# Reshaping a minibinder against a DinB family protein

A phenylalanine on a loop of the target, a DinB family protein from Streptosporangiaceae, sits among side chains from three helices of a 77-residue minibinder.

Target sequence: MTSPRELPADVAHVQDMRDFAAYLEIMADDFDADRADWERQRREGKQFVDGRWSSMYVGDFLRTWAAWLADGCLREGAPVKDDVDPLTWQSLALQIHVAHLYE

Starting binder: MSEDLYYKIKRSILRFYMRNDSDPDSLLKLIEDYFKKNGIKASKEDIKSFQRIIIRKARRIKKLKKKKKKKKKKKKQ

Modelled complex:
């Protein structure tokens, strides 16, 4: 782990590949629950229901993830080296955490 | 409205709101104009509910974008 930071609790415990795989399963279960809650509220007649996940299709999720990376790398015209964390299982989990909320 | 259409409209309005650094009252009018142009039937309360969703998401995104590096307390004492 390159640098400790204040992290979301579900990301903070991710250290290795096994932890990351478990994190993905947690995120998948959260997505499924979010979709079920969204669909239930729609069936109850609510016209505008906000899901917790920003994207419902895998393509949109990947585009949002890419947009988050591009914003961090290109916001000021060139990548800022101090903002580039080493790629670790934890930093990858953090990217996914942000990507599911970013728009 | 379909699920797919909802997400497209939400994202389009949210991105416009954030790019233009609009205030909340301008957002309400933007939503009203957009729904009218696109034939989306919504009560005033529905429109306000959607406005609240957009504002909440914008605030969350601003939080995500905030540089995580803590500036040193002060560069000077």
């Amino acid at each position: 782990m390159t640098s400790p930071r204040e992290l979301p609790a579900d990301v903070a415990h991710v250290q290795d590949m096994r932890d990351f795989a478990a994190y993905l399963e947690i995120m998948a279960d959260d997505f499924d629950a979010d979709r079920a809650d969204w669909e239930r509220q729609r069936r109850e007649g609510k016209q505008f229901v906000d899901g917790r996940w920003s994207s419902m299709y895998v393509g949109d999720f990947l585009r949002t993830w890419a947009a988050w990376l591009a914003d961090g790398c290109l916001r000021e015209g060139a990548p800022v080296k101090d903002d580039v964390d080493p790629l670790t299982w934890q930093s990858l989990a953090l990217q996914i955490h942000v990507a599911h909320l970013y728009e | 409205m379909s699920e797919d259409l909802y997400y497209k409209i939400k994202r389009s309005i949210l991105r416009f709101y954030m790019r233009n650094d609009s205030d909340p009252d301008s957002l309400l009018k933007l939503i009203e104009d957009y729904f009218k142009k696109n034939g989306i039937k919504a009560s005033k309360e529905d429109i306000k509910s959607f406005q609240r969703i957009i504002i909440r998401k914008a605030r969350r995104i601003k939080k995500l974008k905030k540089k995580k590096k803590k500036k040193k307390k002060k560069k000077k004492q």

That phenylalanine is F48. The target also offers acidic D50 and E103, and hydrophobic surfaces around W38 and L101. All structures and binding outcomes here are computed, not measured. Each trial changes the parent sequence, meaning the best binder so far.

## R11→Q + I53→M

Binder R11, in helix 1, hydrogen-bonds to target S54 and S55 and pairs with E103. I53, in helix 3, touches target F48 and D50. Is the prediction a gain, a loss or a wash?

A loss. The variant cannot be placed reliably, perhaps because glutamine lacks arginine's charge, though M53 may contribute.

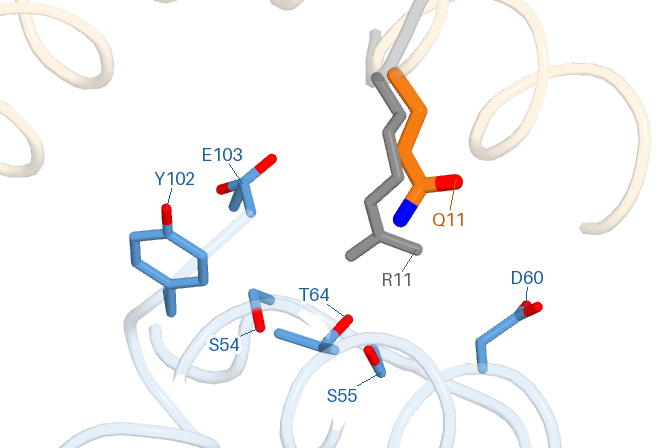
R11→Q, with the old side chain gray, the new one orange, and target residues including S54, S55 and E103 blue. Dashes in these pictures mark polar contacts in a single prediction; the text goes by what most predictions agree on, which may be fewer bonds.

## D4→N + R11→E + I53→Q

The same positions change along with helix 1's D4, which rests against target Y57. Is any binding penalty predicted?

Yes, a large one, with no dependable binding position. Glutamate at 11 would plausibly repel target E103, but that change is not isolated.

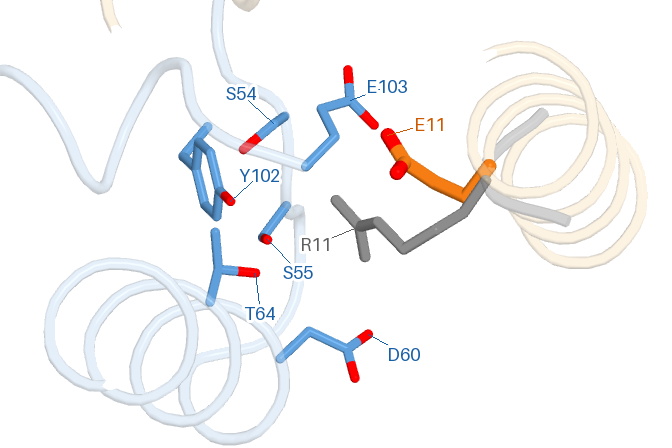
R11→E, laid onto the parent's pose, near target S54, S55 and E103.

## L14→D + K41→Y

Helix 1's L14 lies against target E103, while binder loop residue K41 grazes target Q47. Would this swap improve predicted binding?

No, it is a major setback. No trustworthy complex emerges; placing an acid beside E103 is a possible cause.

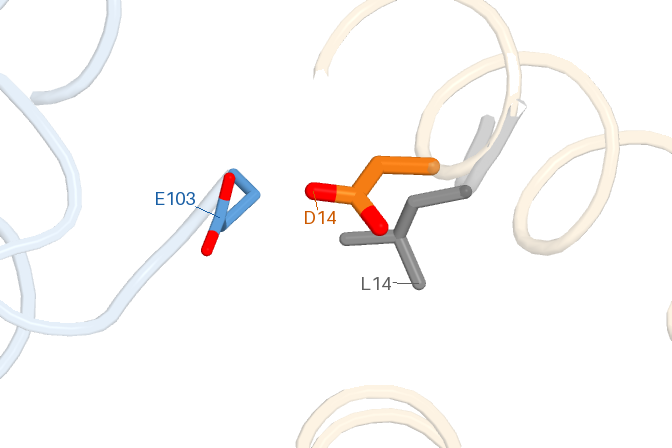
L14→D, laid onto the parent's pose, beside target E103.

## F35→L + I53→L + K65→R

Helix 2's F35 and helix 3's I53 touch target F48, and binder K65 meets target Y102. Is the variant modelled as stronger or weaker?

Neither; it is about equivalent. Binder L35 still reaches F48, L53 touches only target D50, and R65 bonds to target D71 and Y102. Lost links to target Q47 and E103 may offset these additions. The parent sequence stays.

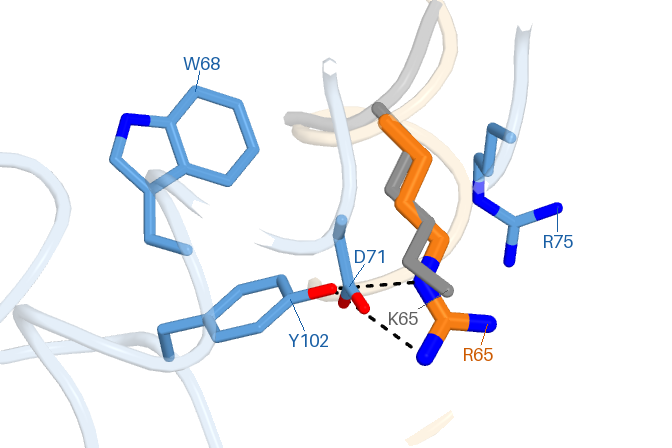
K65→R near target W68, D71 and Y102.

## L14→P + R56→K

Binder L14 contacts target E103, and helix 3's R56 forms a salt bridge with target D50. What happens to predicted binding?

It erodes. Neither new residue keeps a steady contact, and the binder shifts, with helix 1 losing its bonds to target R35. Proline probably distorts that helix.

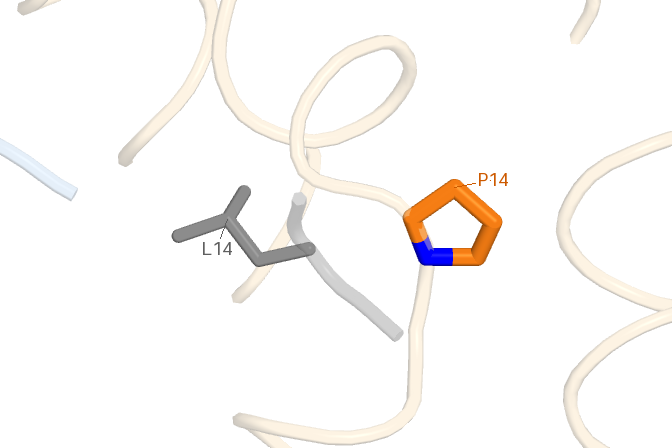
L14→P, with the old binder laid onto the new pose.

## E3→I + F35→Y + D46→L

Helix 1's E3 pairs with target R35 and touches W38 and M56. Binder F35 and helix 3's D46 flank target F48, with D46 also bonding to target Q47. Gain, loss or wash?

A large predicted loss, leaving the placement uncertain. Hydrocarbon side chains at 3 and 46 cannot make the former polar bonds, which may contribute.

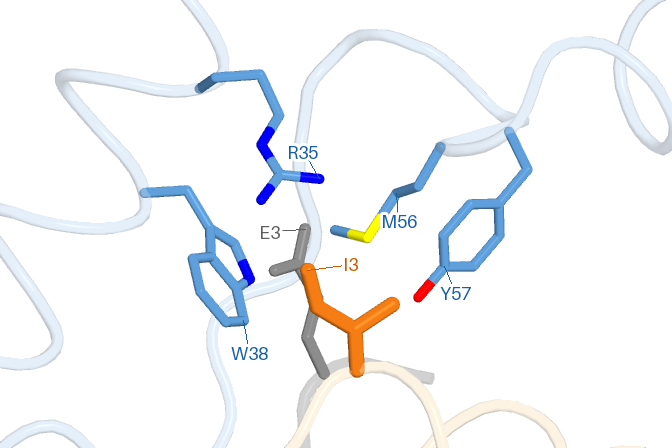
E3→I near target R35, W38 and M56.

## K57→R + R60→F + L64→W

In helix 3, K57 bridges target D50 and E103, R60 touches target L101, and L64 meets target W68, V98 and L101. Does the added bulk carry a penalty?

Yes, a penalty is predicted. All three new residues reach more of the target, but the binder shifts, and its Y6 and I53 lose contacts with target V49 and F48. The larger rings may displace it.

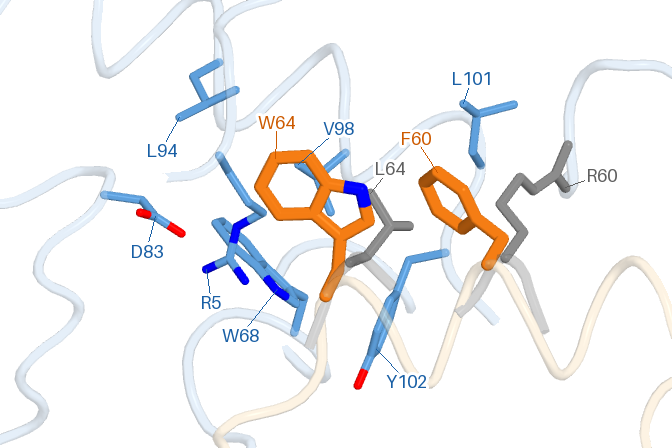
L64→W + R60→F near target W68, V98, L101 and Y102.

## D4→R + K57→R

Binder D4 leans on target Y57, while K57 engages target D50, E103 and the G51 backbone. Would two arginines improve predicted binding?

Yes, and this becomes the parent sequence. Both keep their predecessors' partners. Elsewhere, binder R60 gains a bond to the target's R52 backbone and L64 reaches target Y102, while some links to R42 and E103 of the target disappear. The contacts do not clearly explain the gain.

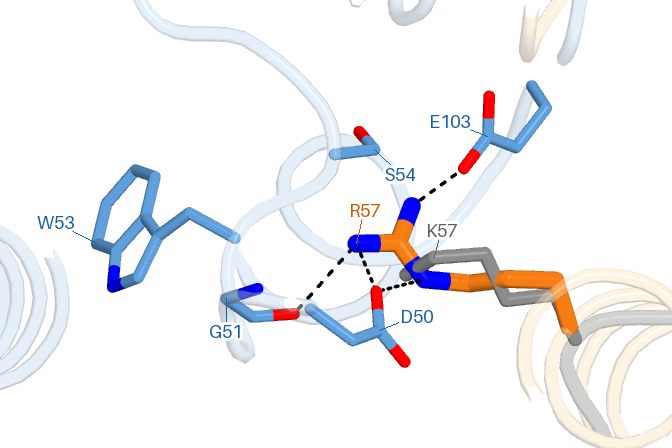
K57→R near target D50, G51 and E103.

## R4→K + F35→M + D46→L

Binder R4 touches target Y57, and F35 and D46 border target F48. Should we expect a stronger binder or a weaker one?

A far weaker one is predicted, with no reliable arrangement on the target. D46→L now features in two heavy losses, suggesting that this position prefers a polar residue, although binder F35 changes in both too.

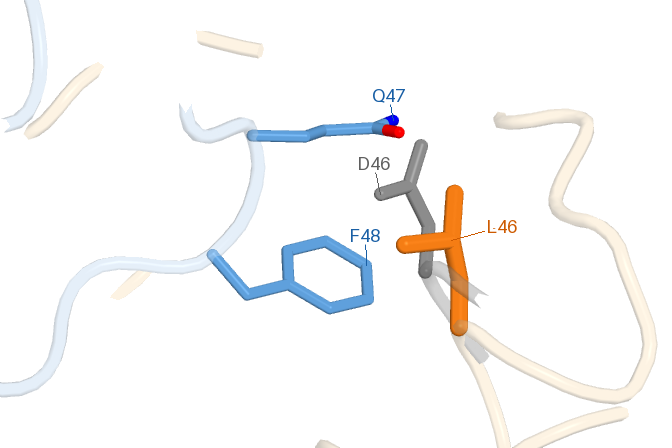
D46→L beside target Q47 and F48.

## Y7→L + R60→K + K70→A

Helix 1's Y7 lies against target S54 and M56. Binder R60 bonds to the target backbone at R52 and L101, and loop residue K70 skims target R5. How does modelled binding respond?

It weakens. Binder L7 touches target M56 and Y57, K60 hardly reaches L101, and A70 has no lasting contact. Losing arginine's backbone bonds is a likely cost.

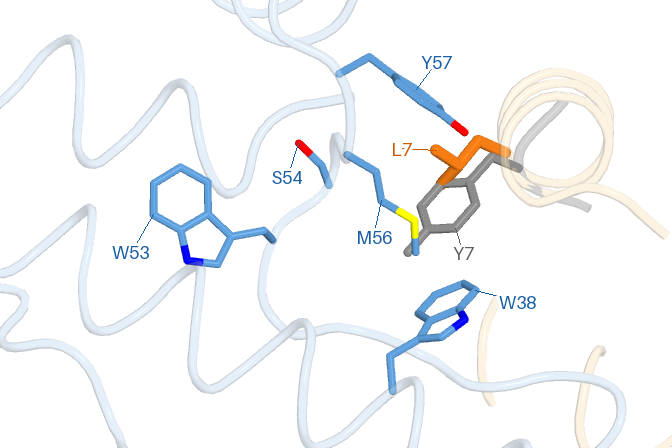
Y7→L near target S54, M56 and Y57.

## F50→Y + R60→H

Helix 3's F50 sits against target F48, while R60 holds the target backbone. Is this a gain, a loss or a wash?

A large computed loss. Binder Y50 still meets F48, but H60 only brushes target L101. Histidine may be too short, and tyrosine's hydroxyl may be costly to bury.

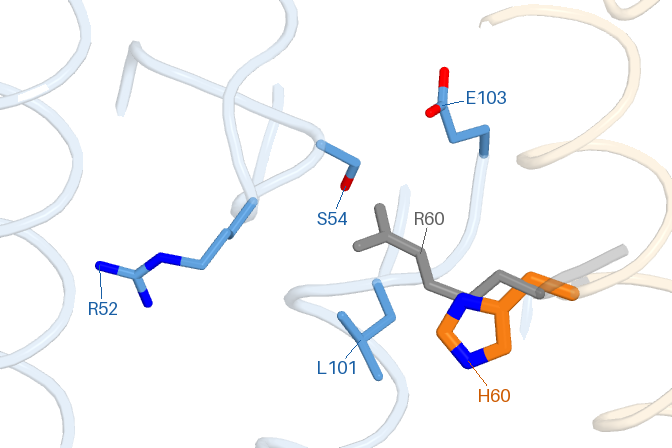
R60→H near target R52 and L101.

## E3→D + Y7→L

Binder E3 pairs with target R35, and Y7 contacts target S54 and M56. Is there a penalty for shrinking both?

None; a bonus is predicted, and both changes enter the parent sequence. Binder D3 pairs with target R42 and hydrogen-bonds to W38, despite the like charge of nearby E39. L7 settles against target W38 and M56. A better fit around W38 may be responsible, though neither change is tested alone.

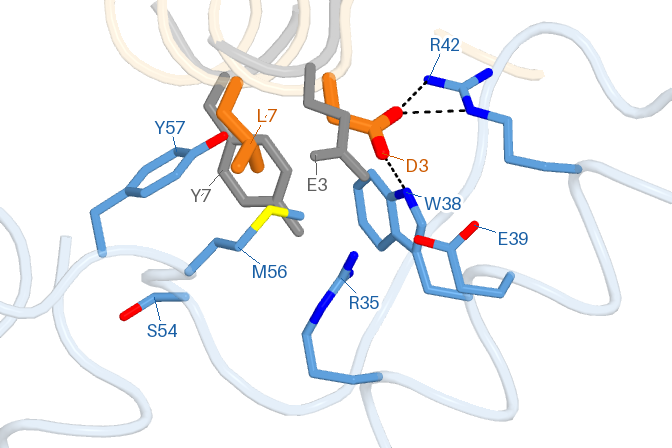
E3→D + Y7→L near target R35, W38, R42 and M56.

## R56→Y + R60→K + K65→L

Along helix 3, R56 pairs with target D50, R60 bonds to the target backbone, and K65 touches target Y102. Would this variant improve on the parent sequence?

No, it is a predicted setback. Binder Y56 and K60 make only glancing contacts, and L65 meets target W68. The arginines' lost bonds probably outweigh those gained elsewhere.

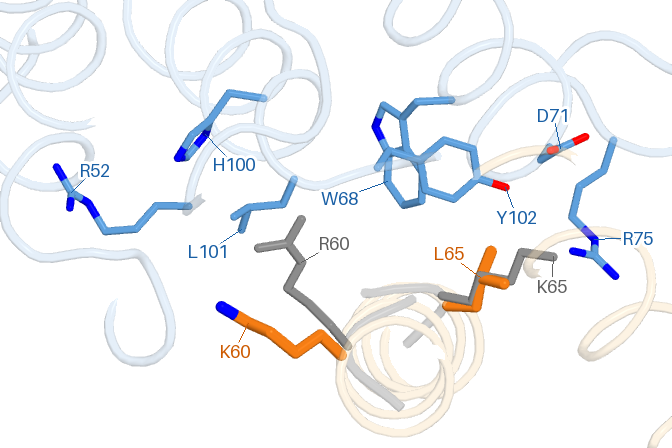
K65→L + R60→K near target R52, W68, L101 and Y102.

## Y6→L + L7→F + F50→Y

Helix 1's Y6 touches target W38, F48 and V49 and bonds to the V49 backbone. Binder L7 meets target W38 and M56, and F50 meets F48. Is predicted binding stronger or weaker?

Much weaker. Binder L6 scarcely reaches the target, F7 lies along target S54 to M56, and Y50 stays on F48. Losing Y6's ring and hydroxyl is a plausible cause, as is the recurring F50→Y.

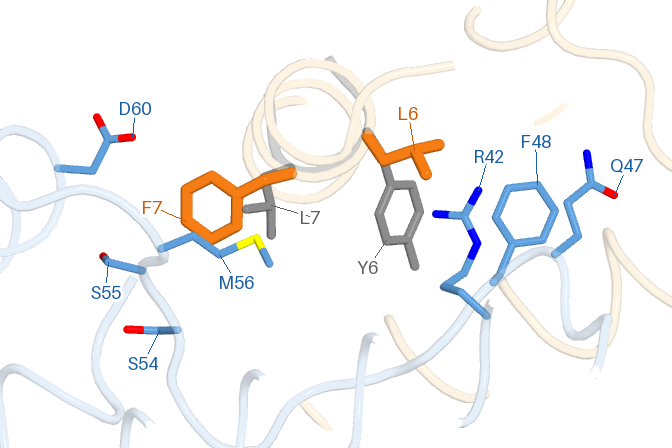
L7→F + Y6→L near target R42, F48, S54 and M56.

## K10→R + F35→L + F50→L

Helix 1's K10 pairs with target D50, and both binder phenylalanines press against target F48. What do these changes do to computed binding?

They boost it, and all three are carried forward. Binder R10 keeps the salt bridge and adds a bond to the target's V49 backbone. Both leucines contact F48, now joined by binder M1. The extra bond or an easier fit around F48 could explain the gain.

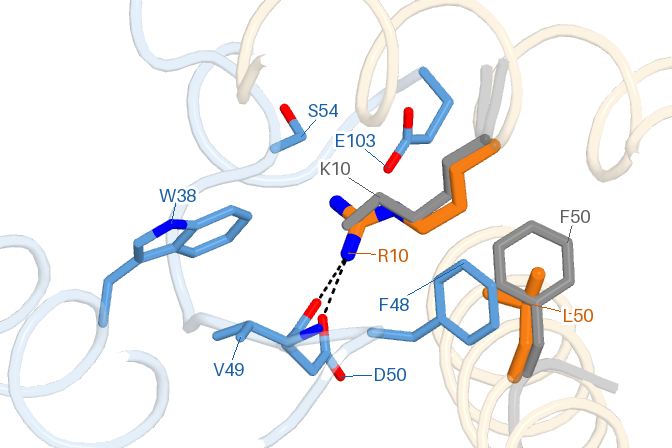
K10→R + F50→L near target F48, V49 and D50.

## D46→E + S49→N + K71→E

In helix 3, D46 touches target F48 and S49 just grazes it; binder loop residue K71 has no stable partner. Gain, loss or wash?

A predicted wash, so the parent sequence stays. Binder E46 bonds to target Q47 and N49 to the F48 backbone, while E71 remains free. Such bonds may merely replace ones made with water.

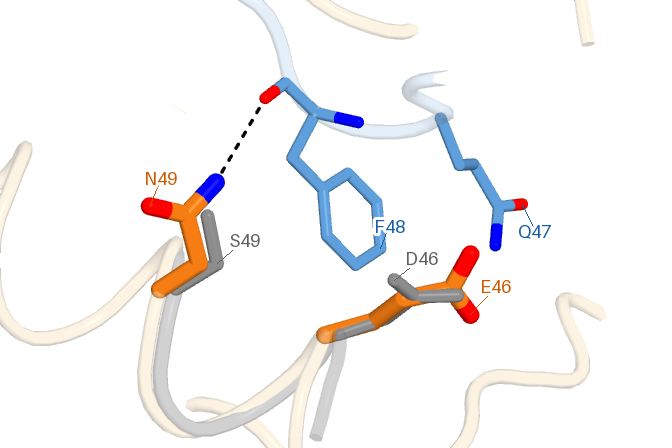
D46→E + S49→N beside target Q47 and F48.

## What this target wants from a binder

The best design carries E3→D + D4→R + Y7→L + K10→R + F35→L + F50→L + K57→R. It has a confidently modelled interface and is predicted to bind far better than the start.

Final binder: MSDRLYLKIRRSILRFYMRNDSDPDSLLKLIEDYLKKNGIKASKEDIKSLQRIIIRRARRIKKLKKKKKKKKKKKKQ

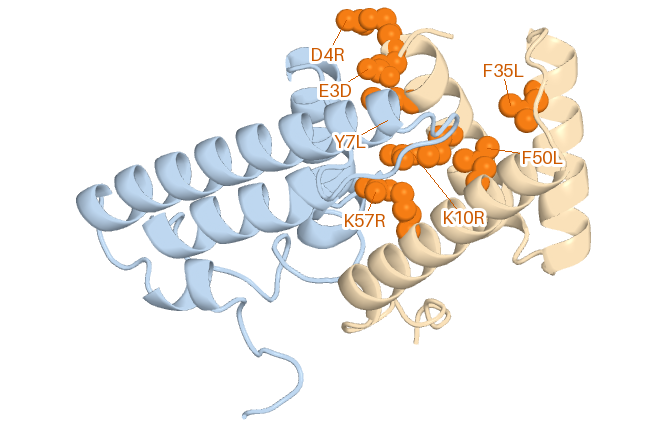
The final complex, with the target pale blue, the binder pale orange and side chains that differ from the start as orange spheres.

The predictions favor a hydrophobic cradle for target F48, built from binder Y6, L35, L50 and I53, with an acid at 46 on its edge. They favor arginines at binder positions 10, 11, 56 and 57, facing target D50 and E103, and at 60, reaching the target backbone. Compact D3 and L7 suit target W38 and M56, while binder L64 covers target V98 and L101.

Because changes come in groups, individual preferences remain inferences. The predictions argue against acids at binder positions 11 and 14, proline in helix 1, leucine at 6 or 46, tyrosine at 50, and replacing R56 or R60. Extra contacts alone do not ensure better predicted binding, particularly when added bulk shifts the binder.